# Shaping a minibinder for platelet-activating factor acetylhydrolase IB subunit alpha1

The target, subunit alpha1, had this sequence: MSSGDSNPAATPTPGVDTQGDGRWMSLHNHFVSNSKDKEPDVLFVGDSLVQLLHQFEVWRDLFSPLHALNFGVEGDATQHVLWRLSNGELDHISPKVVVLWVGTNNHGHTAEQICGGIMAIVQLIKDKLPKAYTLVLGVLPRGKMPNSLRERNAQVNKLVQEAVSSLPHTSLLNVDPGFVHSDGSISHQDLYDYLHLTPQGYQAVCQPLHAHLKSLLEKQAEN

Our starting minibinder, 65 residues long, had this one: QEERIRRIGRRALAELNRIDGGDIKLDPDDIEAVRKGVRYLTPGRDLSDEELFQLIMRILRNFLR

Predicted starting complex, target first:
């Protein structure tokens, strides 16, 4: 793949405003404004999986005490996150850890393109926040039964793991607690529409994530 | 409200099958997944029939992928 211009997943792009009412840009502008009076230790950025996390008790119980800020936007793909972070959302904060969770909404993109998009975001975070640790969360399996997006998402995780293994202050955490059962199914008790997590599903994802974040924050405090 | 979700859900399923050229059928677990999706995405909100139809269309698309 040639440098940057040939990968739409790595080309900063404003989000799609399908309703024509400016909601995507308004949320972005709110994040920029909100960041000016916050001092987060942890920043979460991503799509609806990040956004909805803020709306459940697990956020209040596990992540608010870590002084976490949430920049989740429903529907975002890697190129949309890249645009938002390029356009002000990082300008006024210095989190110790950035949690990045994105890629499942990259419709029509290959796993290689999505990995390139994720790695472009990682590089942007390193450029703008050189002291931050970047924690990339693996993309979850989705769909009721086996499908090509499960294969794509697994390949994204493999490629990202390979790409980050040589980078300082960067890692991938596989947050999937085993949502795919032995018969190939995902339970709606874990993912209520086979994409978005229930409170039960978030609990299973977020317990080990919380432990991992505390460990990272302790290491940053020693530095 | 449960009966409304079922009625609009059948309409949404028929439309999804027409668009995708398939014959997707929902079992009882799938119907419960739709109900949960509506509850989690719109807690306490009063949706028009068209808003609910579009939400259920979104939910059902996720069943396939």
């Amino acid at each position: 793949m040639s440098s940057g211009d040939s990968n739409p997943a790595a080309t900063p792009t404003p989000g799609v405003d399908t309703q024509g009412d400016g909601r995507w840009m308004s949320l972005h502008n709110h994040f920029v404004s909100n960041s000016k009076d916050k001092e987060p230790d942890v920043l979460f950025v991503g799509d609806s999986l990040v956004q909805l996390l803020h709306q459940f008790e697990v956020w209040r119980d596990l992540f608010s005490p870590l002084h976490a800020l949430n920049f989740g936007v429903e529907g975002d793909a890697t190129q949309h996150v890249l645009w938002r972070l390029s356009n002000g959302e990082l300008d006024h904060i210095s989190p110790k850890v950035v949690v990045l969770w994105v890629g499942t909404n990259n419709h029509g993109h290959t796993a290689e393109q999505i990995c390139g998009g994720i790695m472009a975001i990682v590089q942007l975070i390193k450029d703008k926040l050189p002291k931050a640790y970047t924690l990339v969360l693996g993309v979850l399996p989705r769909g009721k039964m086996p499908n090509s997006l499960r294969e794509r998402n697994a390949q994204v995780n493999k490629l990202v793991q390979e790409a980050v293994s040589s980078l300082p202050h960067t890692s991938l955490l596989n947050v999937d607690p085993g949502f795919v059962h032995s018969d190939g199914s995902i339970s709606h008790q874990d993912l209520y529409d086979y994409l978005h997590l229930t409170p039960q599903g978030y609990q299973a994802v977020c317990q080990p994530l919380h432990a991992h974040l505390k460990s990272l924050l302790e290491k940053q405090a020693e530095n | 409200q449960e009966e409304r979700i079922r009625r609009i859900g059948r309409r949404a399923l028929a439309e999804l099958n027409r668009i995708d050229g398939g014959d997707i059928k929902l079992d009882p677990d799938d119907i419960e997944a739709v109900r949960k999706g509506v509850r989690y995405l719109t807690p306490g909100r009063d949706l028009s029939d068209e808003e609910l139809f579009q939400l259920i269309m979104r939910i059902l698309r996720n069943f396939l992928r």

The site consisted mostly of target loops. One stretch supplied H188, Y192, D193, Y194 and L195, another supplied the basic R142 and K144, and the acidic E74 lay elsewhere in the chain. Target helices added F56, L149 and P199. The binder faced this surface with its second and third helices.

All the structures and binding changes here came from computation, and none was measured. Each mutant was compared with the parent sequence, meaning the best design up to that point. Mutations always refer to the binder.

## Polar side chains and the target's basic loop

The first mutant carried Q54->R, on helix 3, where the glutamine had no lasting contact with the target. Predicted affinity was essentially unchanged. The arginine found no partner either, and the parent sequence stayed as it was.

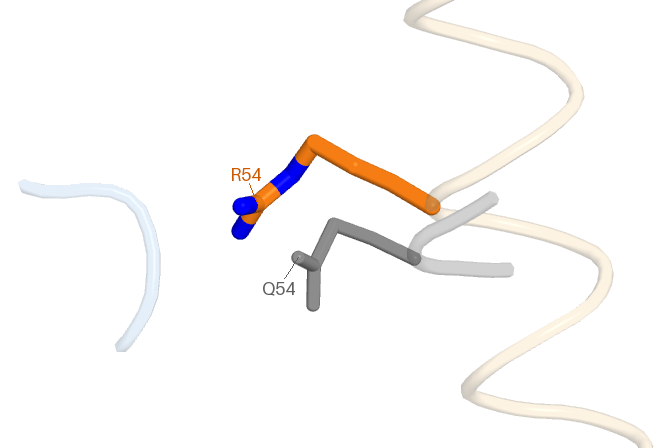
Q54->R, with the old side chain gray and the new one orange; target residues, blue in the close-ups, were too distant to be drawn here. These views use one predicted model apiece and draw its polar contacts as dashes; a bond that most other predictions lack is treated as absent in the text.

Next, Q54->R was paired with D30->E on helix 2. The aspartate had rested against target K144 in a salt bridge and hydrogen-bonded to target Y194. This mutant ranked far higher, and both mutations entered the parent sequence. E30 kept the bridge and the hydrogen bond but now lay against target H188. Elsewhere, binder A33 gained target Y192, while binder D27 and F63 lost their bonds to K144. Since Q54->R alone had been neutral, glutamate's longer reach was the likely cause.

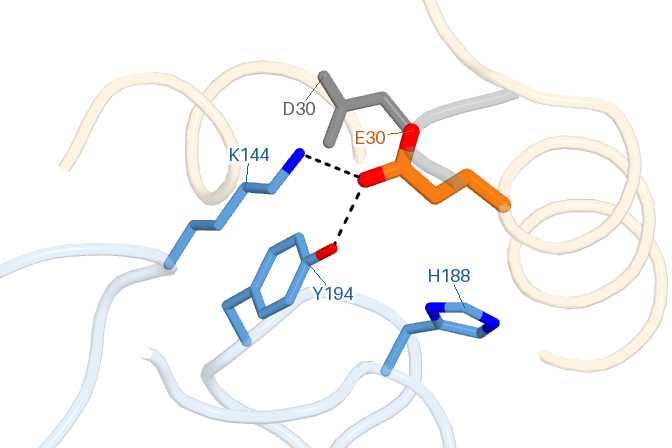
D30->E with target K144, H188 and Y194.

R65->Q changed the binder's last residue, which had touched target L149 and made a backbone hydrogen bond with target N147. The predicted effect was positive, and the mutation was kept. Glutamine retained only the L149 contact, so the benefit may have come from removing a positive charge near the target's basic loop.

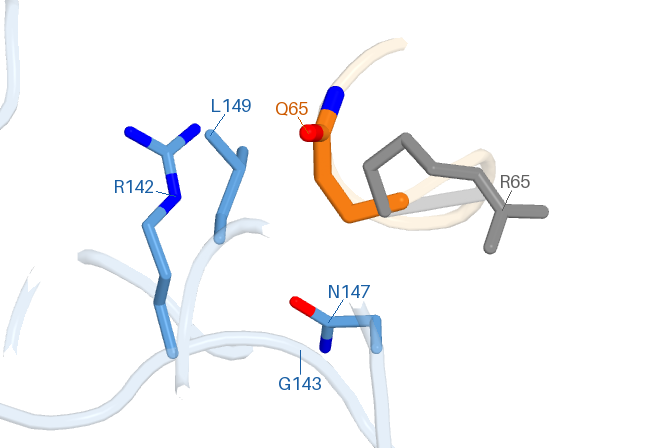
R65->Q with target R142, G143, N147 and L149.

## Around target Y192 and D193

N62->K replaced a helix 3 asparagine that hydrogen-bonded to target D193 and sat against both D193 and L195. Predicted affinity decreased sharply. The binder could no longer be placed reliably, so there were no new contacts to inspect. Lysine might seem a natural partner for aspartate, but this spot probably suited a short, neutral amide.

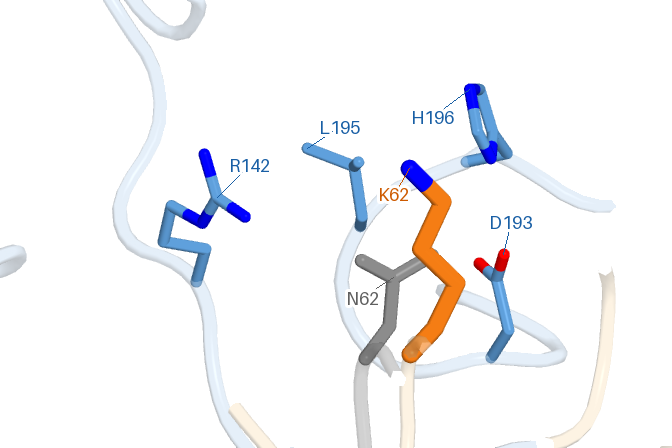
N62->K with target R142, D193, L195 and H196.

On the same helix, R58->H came with I59->R. R58 had formed a salt bridge with target E74, while I59 only grazed target D193. The pair ranked lower. H58 had no steady partner, whereas R59 bridged to E74 and D193, hydrogen-bonded to target Y192 and touched target H196. Those additions may not have repaid the loss of the original bridge or the cost of burying a charge.

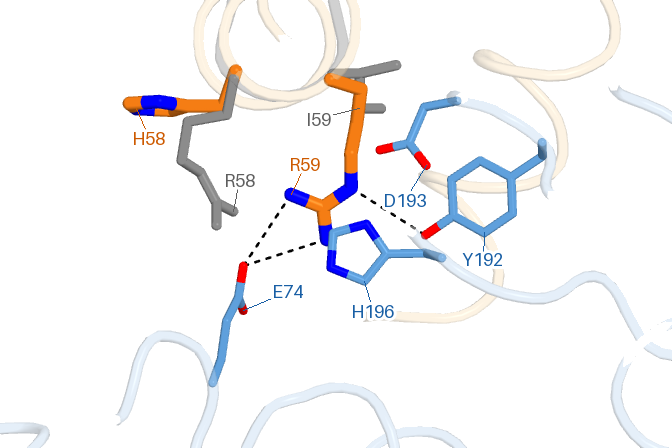
I59->R and R58->H with target E74, Y192, D193 and H196.

Another mutant combined Y40->T with I59->H. On helix 2, the tyrosine had spanned target F56, Y192 and P199; the isoleucine had just brushed target D193. It was predicted to bind far worse. T40 reached only F56, although H59 met Y192 and hydrogen-bonded to D193. Losing the aromatic ring was a plausible cause, but the two mutations were not separated.

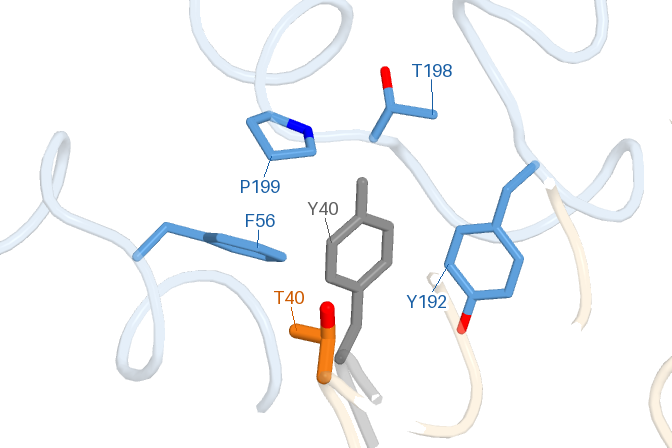
Y40->T with target F56, Y192, T198 and P199.

A33->L and G37->V enlarged two small residues on helix 2. The alanine had nestled against target H188 and Y192, and the glycine had skimmed Y192. The predicted effect was strongly negative, and no trustworthy arrangement of the complex emerged. Extra bulk at either position may have held the helix away from the target's rings.

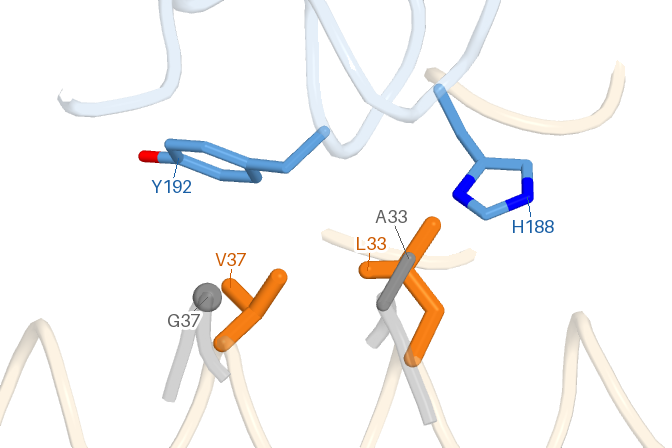
A33->L and G37->V with target H188 and Y192.

Back on helix 3, L55->E accompanied R58->K. The leucine had no regular partner, and the arginine paired with target E74. Predicted affinity decreased. K58 preserved the salt bridge, but binder E55 put a negative charge close to E74. That repulsion was the likelier explanation, and contacts gained by binder I59 and Q65 did not make up the difference.

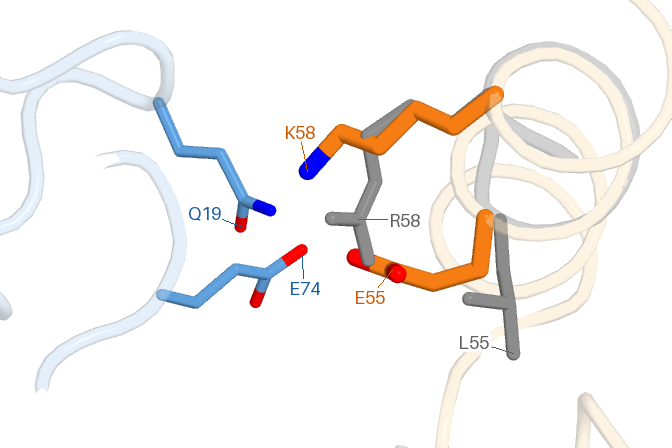
R58->K and L55->E with target Q19 and E74.

I59->E and N62->Y both faced target D193, which the isoleucine had scarcely reached. The asparagine had hydrogen-bonded to it and touched target L195. This mutant ranked far lower. E59 set one carboxylate beside another, while Y62 lay against target D193, L195 and H196 without the hydrogen bond. Repulsion, the missing bond or both could have been responsible.

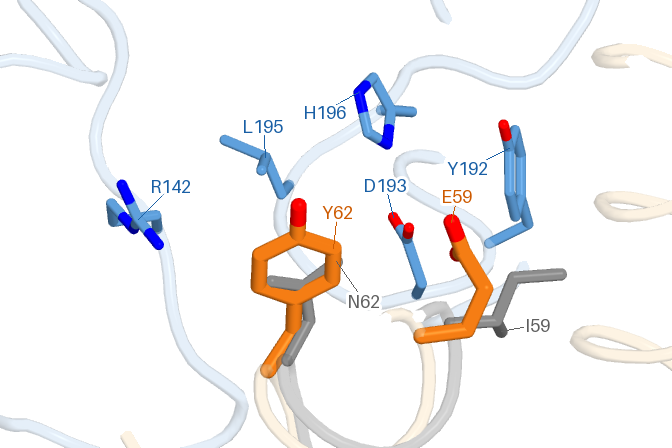
N62->Y and I59->E with target R142, Y192, D193, L195 and H196.

Then came G9->A and I59->M. The glycine, on helix 1, had no stable contact with the target, and the isoleucine had only its glancing one with target D193. The mutant was predicted to bind better and became the parent sequence. M59 settled against target Y192 and D193, binder N62 gained a hydrogen bond to target R142, and binder Y40 gained a backbone hydrogen bond with target Q55. A flexible, uncharged chain probably filled the space better. A9 stayed off the interface, though it might have steadied its helix.

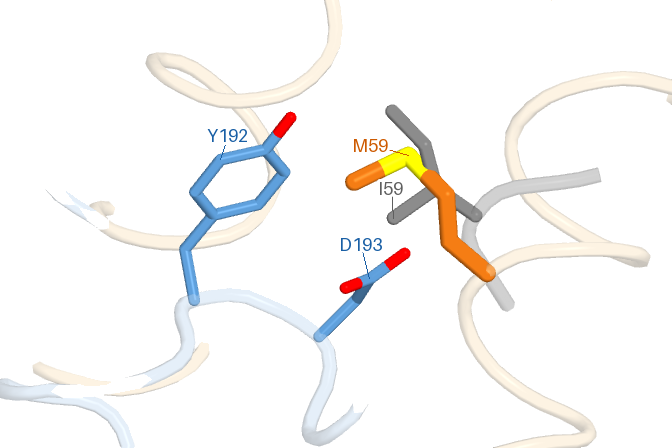
I59->M with target Y192 and D193.

## Helix 2, its neighbors and the target's aromatic surface

Y40->R and R58->Y exchanged a ring and a charge. Y40 had covered target F56, Y192 and P199, with a backbone bond to target Q55, and R58 had bridged to target E74. Predicted affinity decreased steeply, and the binder's position became uncertain. Each new side chain was presumably a poor match for its predecessor's partners.

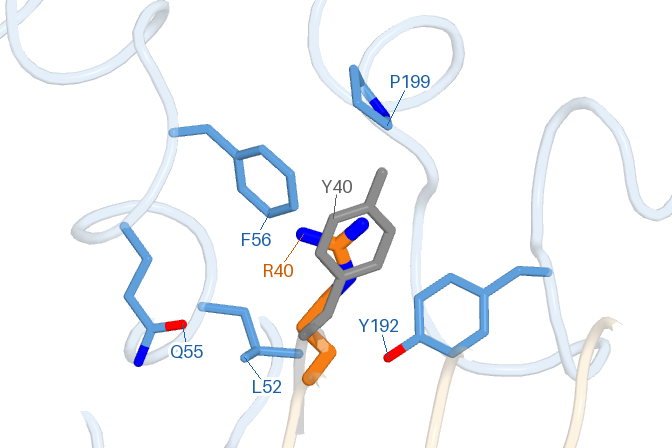
Y40->R with target L52, Q55, F56, Y192 and P199.

A33->T and G37->K involved the alanine beside target H188 and Y192 and the glycine at the edge of Y192. The mutant ranked much lower, with no dependable model of the complex. Polar replacements had now fared like hydrophobic ones, which suggested that size was the problem.

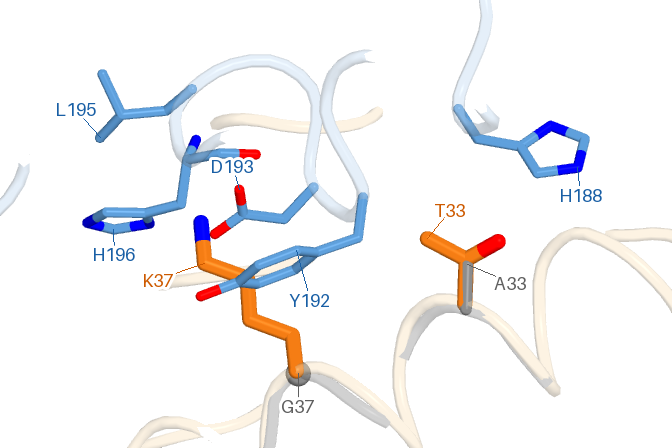
G37->K and A33->T, with the mutant laid onto the earlier design's pose, beside target H188, Y192, D193, L195 and H196.

L41->M on helix 2 arrived with R45->K in the following loop. In this parent sequence the leucine touched target L52 and H196, and the arginine sat near the like-charged target R23. Predicted affinity increased, and both mutations were carried forward. M41 leaned on target Y192 instead, K45 had no persistent contact, and binder Y40 lost its backbone bond. Better packing, less repulsion or both could have explained the gain.

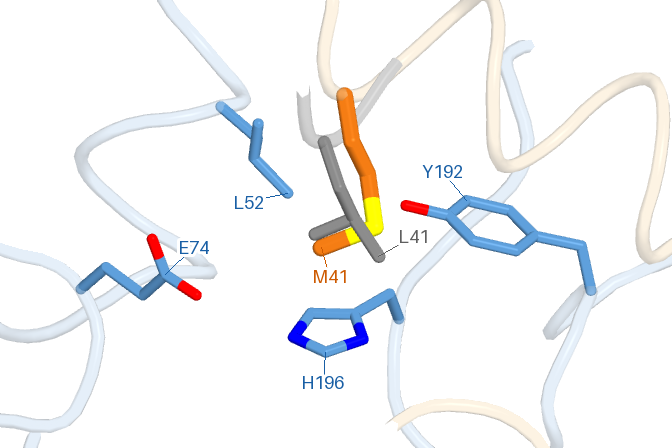
L41->M with target L52, E74, Y192 and H196.

A33->I and Y40->E altered two residues that shared target Y192, with the alanine also meeting target H188 and the tyrosine target F56 and P199. The predicted effect was large and negative, leaving the binding geometry unresolved. Isoleucine may have crowded a close fit, and glutamate would have offered a charge to a largely nonpolar patch.

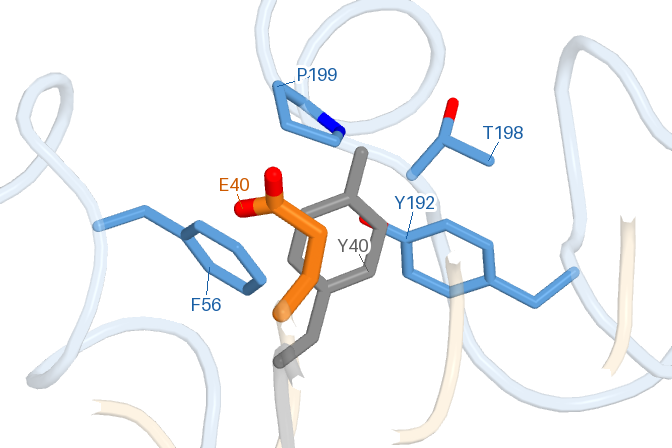
Y40->E with target F56, Y192, T198 and P199.

## Target Y194, H188 and E74

On helix 3, M59->I was combined with F63->I. The methionine had rested on target Y192 and D193, the phenylalanine on target D193 and Y194. This mutant was predicted to bind much worse. I59 again hardly reached D193, while I63 kept the same partners. Helix 2 contacts also shifted: binder E30 lost its hydrogen bond to Y194, and binder A33 lost target H188 and Y192. The two branched side chains may have changed how the whole binder was seated.

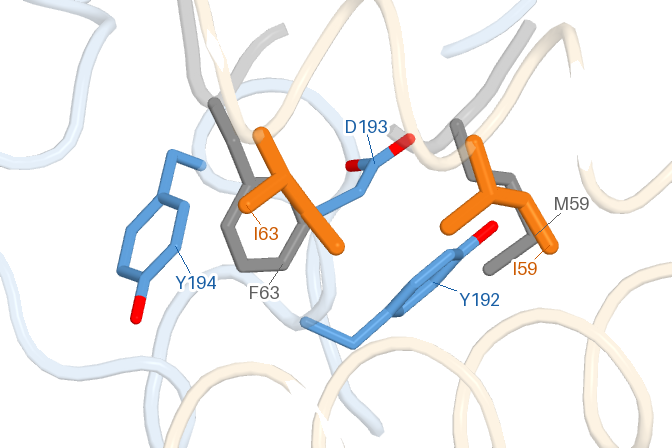
F63->I and M59->I with target Y192, D193 and Y194.

K36->H and Y40->I both lay on helix 2. The lysine had no steady partner in this parent sequence, and the tyrosine covered target F56, Y192 and P199. The pair ranked far lower. Yet H36 hydrogen-bonded to target H188 and touched target Q189, and I40 reached all the tyrosine's partners plus target T198. These local contacts did not explain the result. The cost may have lain elsewhere, since binder E30 and N62 lost their hydrogen bonds to target Y194 and R142, respectively.

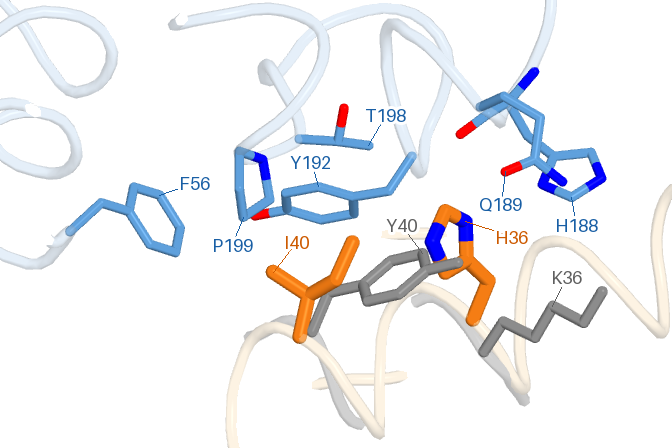
Y40->I and K36->H, with the old binder laid onto the new pose, beside target F56, H188, Q189, Y192, T198 and P199.

E2->D, at a helix 1 position without a lasting target contact, was paired with R58->K, at the salt bridge to target E74. The mutant ranked about level, and the parent sequence stood. D2 remained unengaged and K58 kept the bridge, though binder Q65 lost target L149. Lysine thus seemed acceptable at 58, which pointed to L55->E as the cause of the earlier decrease.

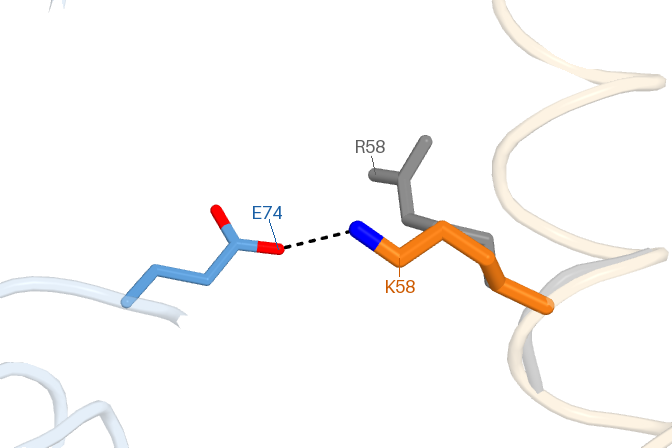
R58->K with target E74.

## The whole interface

The best design carried G9->A, D30->E, L41->M, R45->K, Q54->R, I59->M and R65->Q. It ranked far higher than the starting design, and its interface was predicted with confidence.

Its sequence was: QEERIRRIARRALAELNRIDGGDIKLDPDEIEAVRKGVRYMTPGKDLSDEELFRLIMRMLRNFLQ

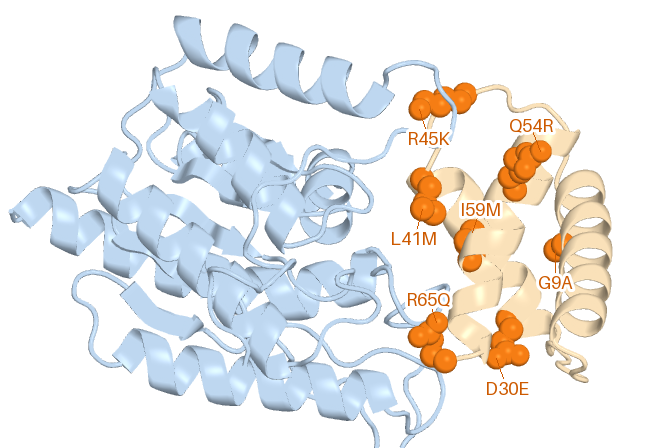
The final complex, with the target pale blue, the binder pale orange and the side chains that differ from the start as orange spheres.

So what did this target want from a binder? The predictions favored close, uncharged packing around target Y192: tyrosine at binder position 40, methionines at 41 and 59, and very small residues at 33 and 37. They also favored phenylalanine at 63, against target D193 and Y194. These preferences came from paired mutations, so each position's share remained uncertain.

Around that center, they favored glutamate at binder position 30 for target K144 and Y194, asparagine at 62 for target R142 and D193, arginine or lysine at 58 for target E74, and a neutral glutamine at 65 beside target L149.

They argued against adding bulk at binder positions 33 and 37, giving up the rings at 40 and 63, replacing the amide at 62, and placing acids beside target E74 or D193. Extra contacts alone did not ensure higher predicted affinity; side chains also seemed to need the size and charge that suited their surroundings.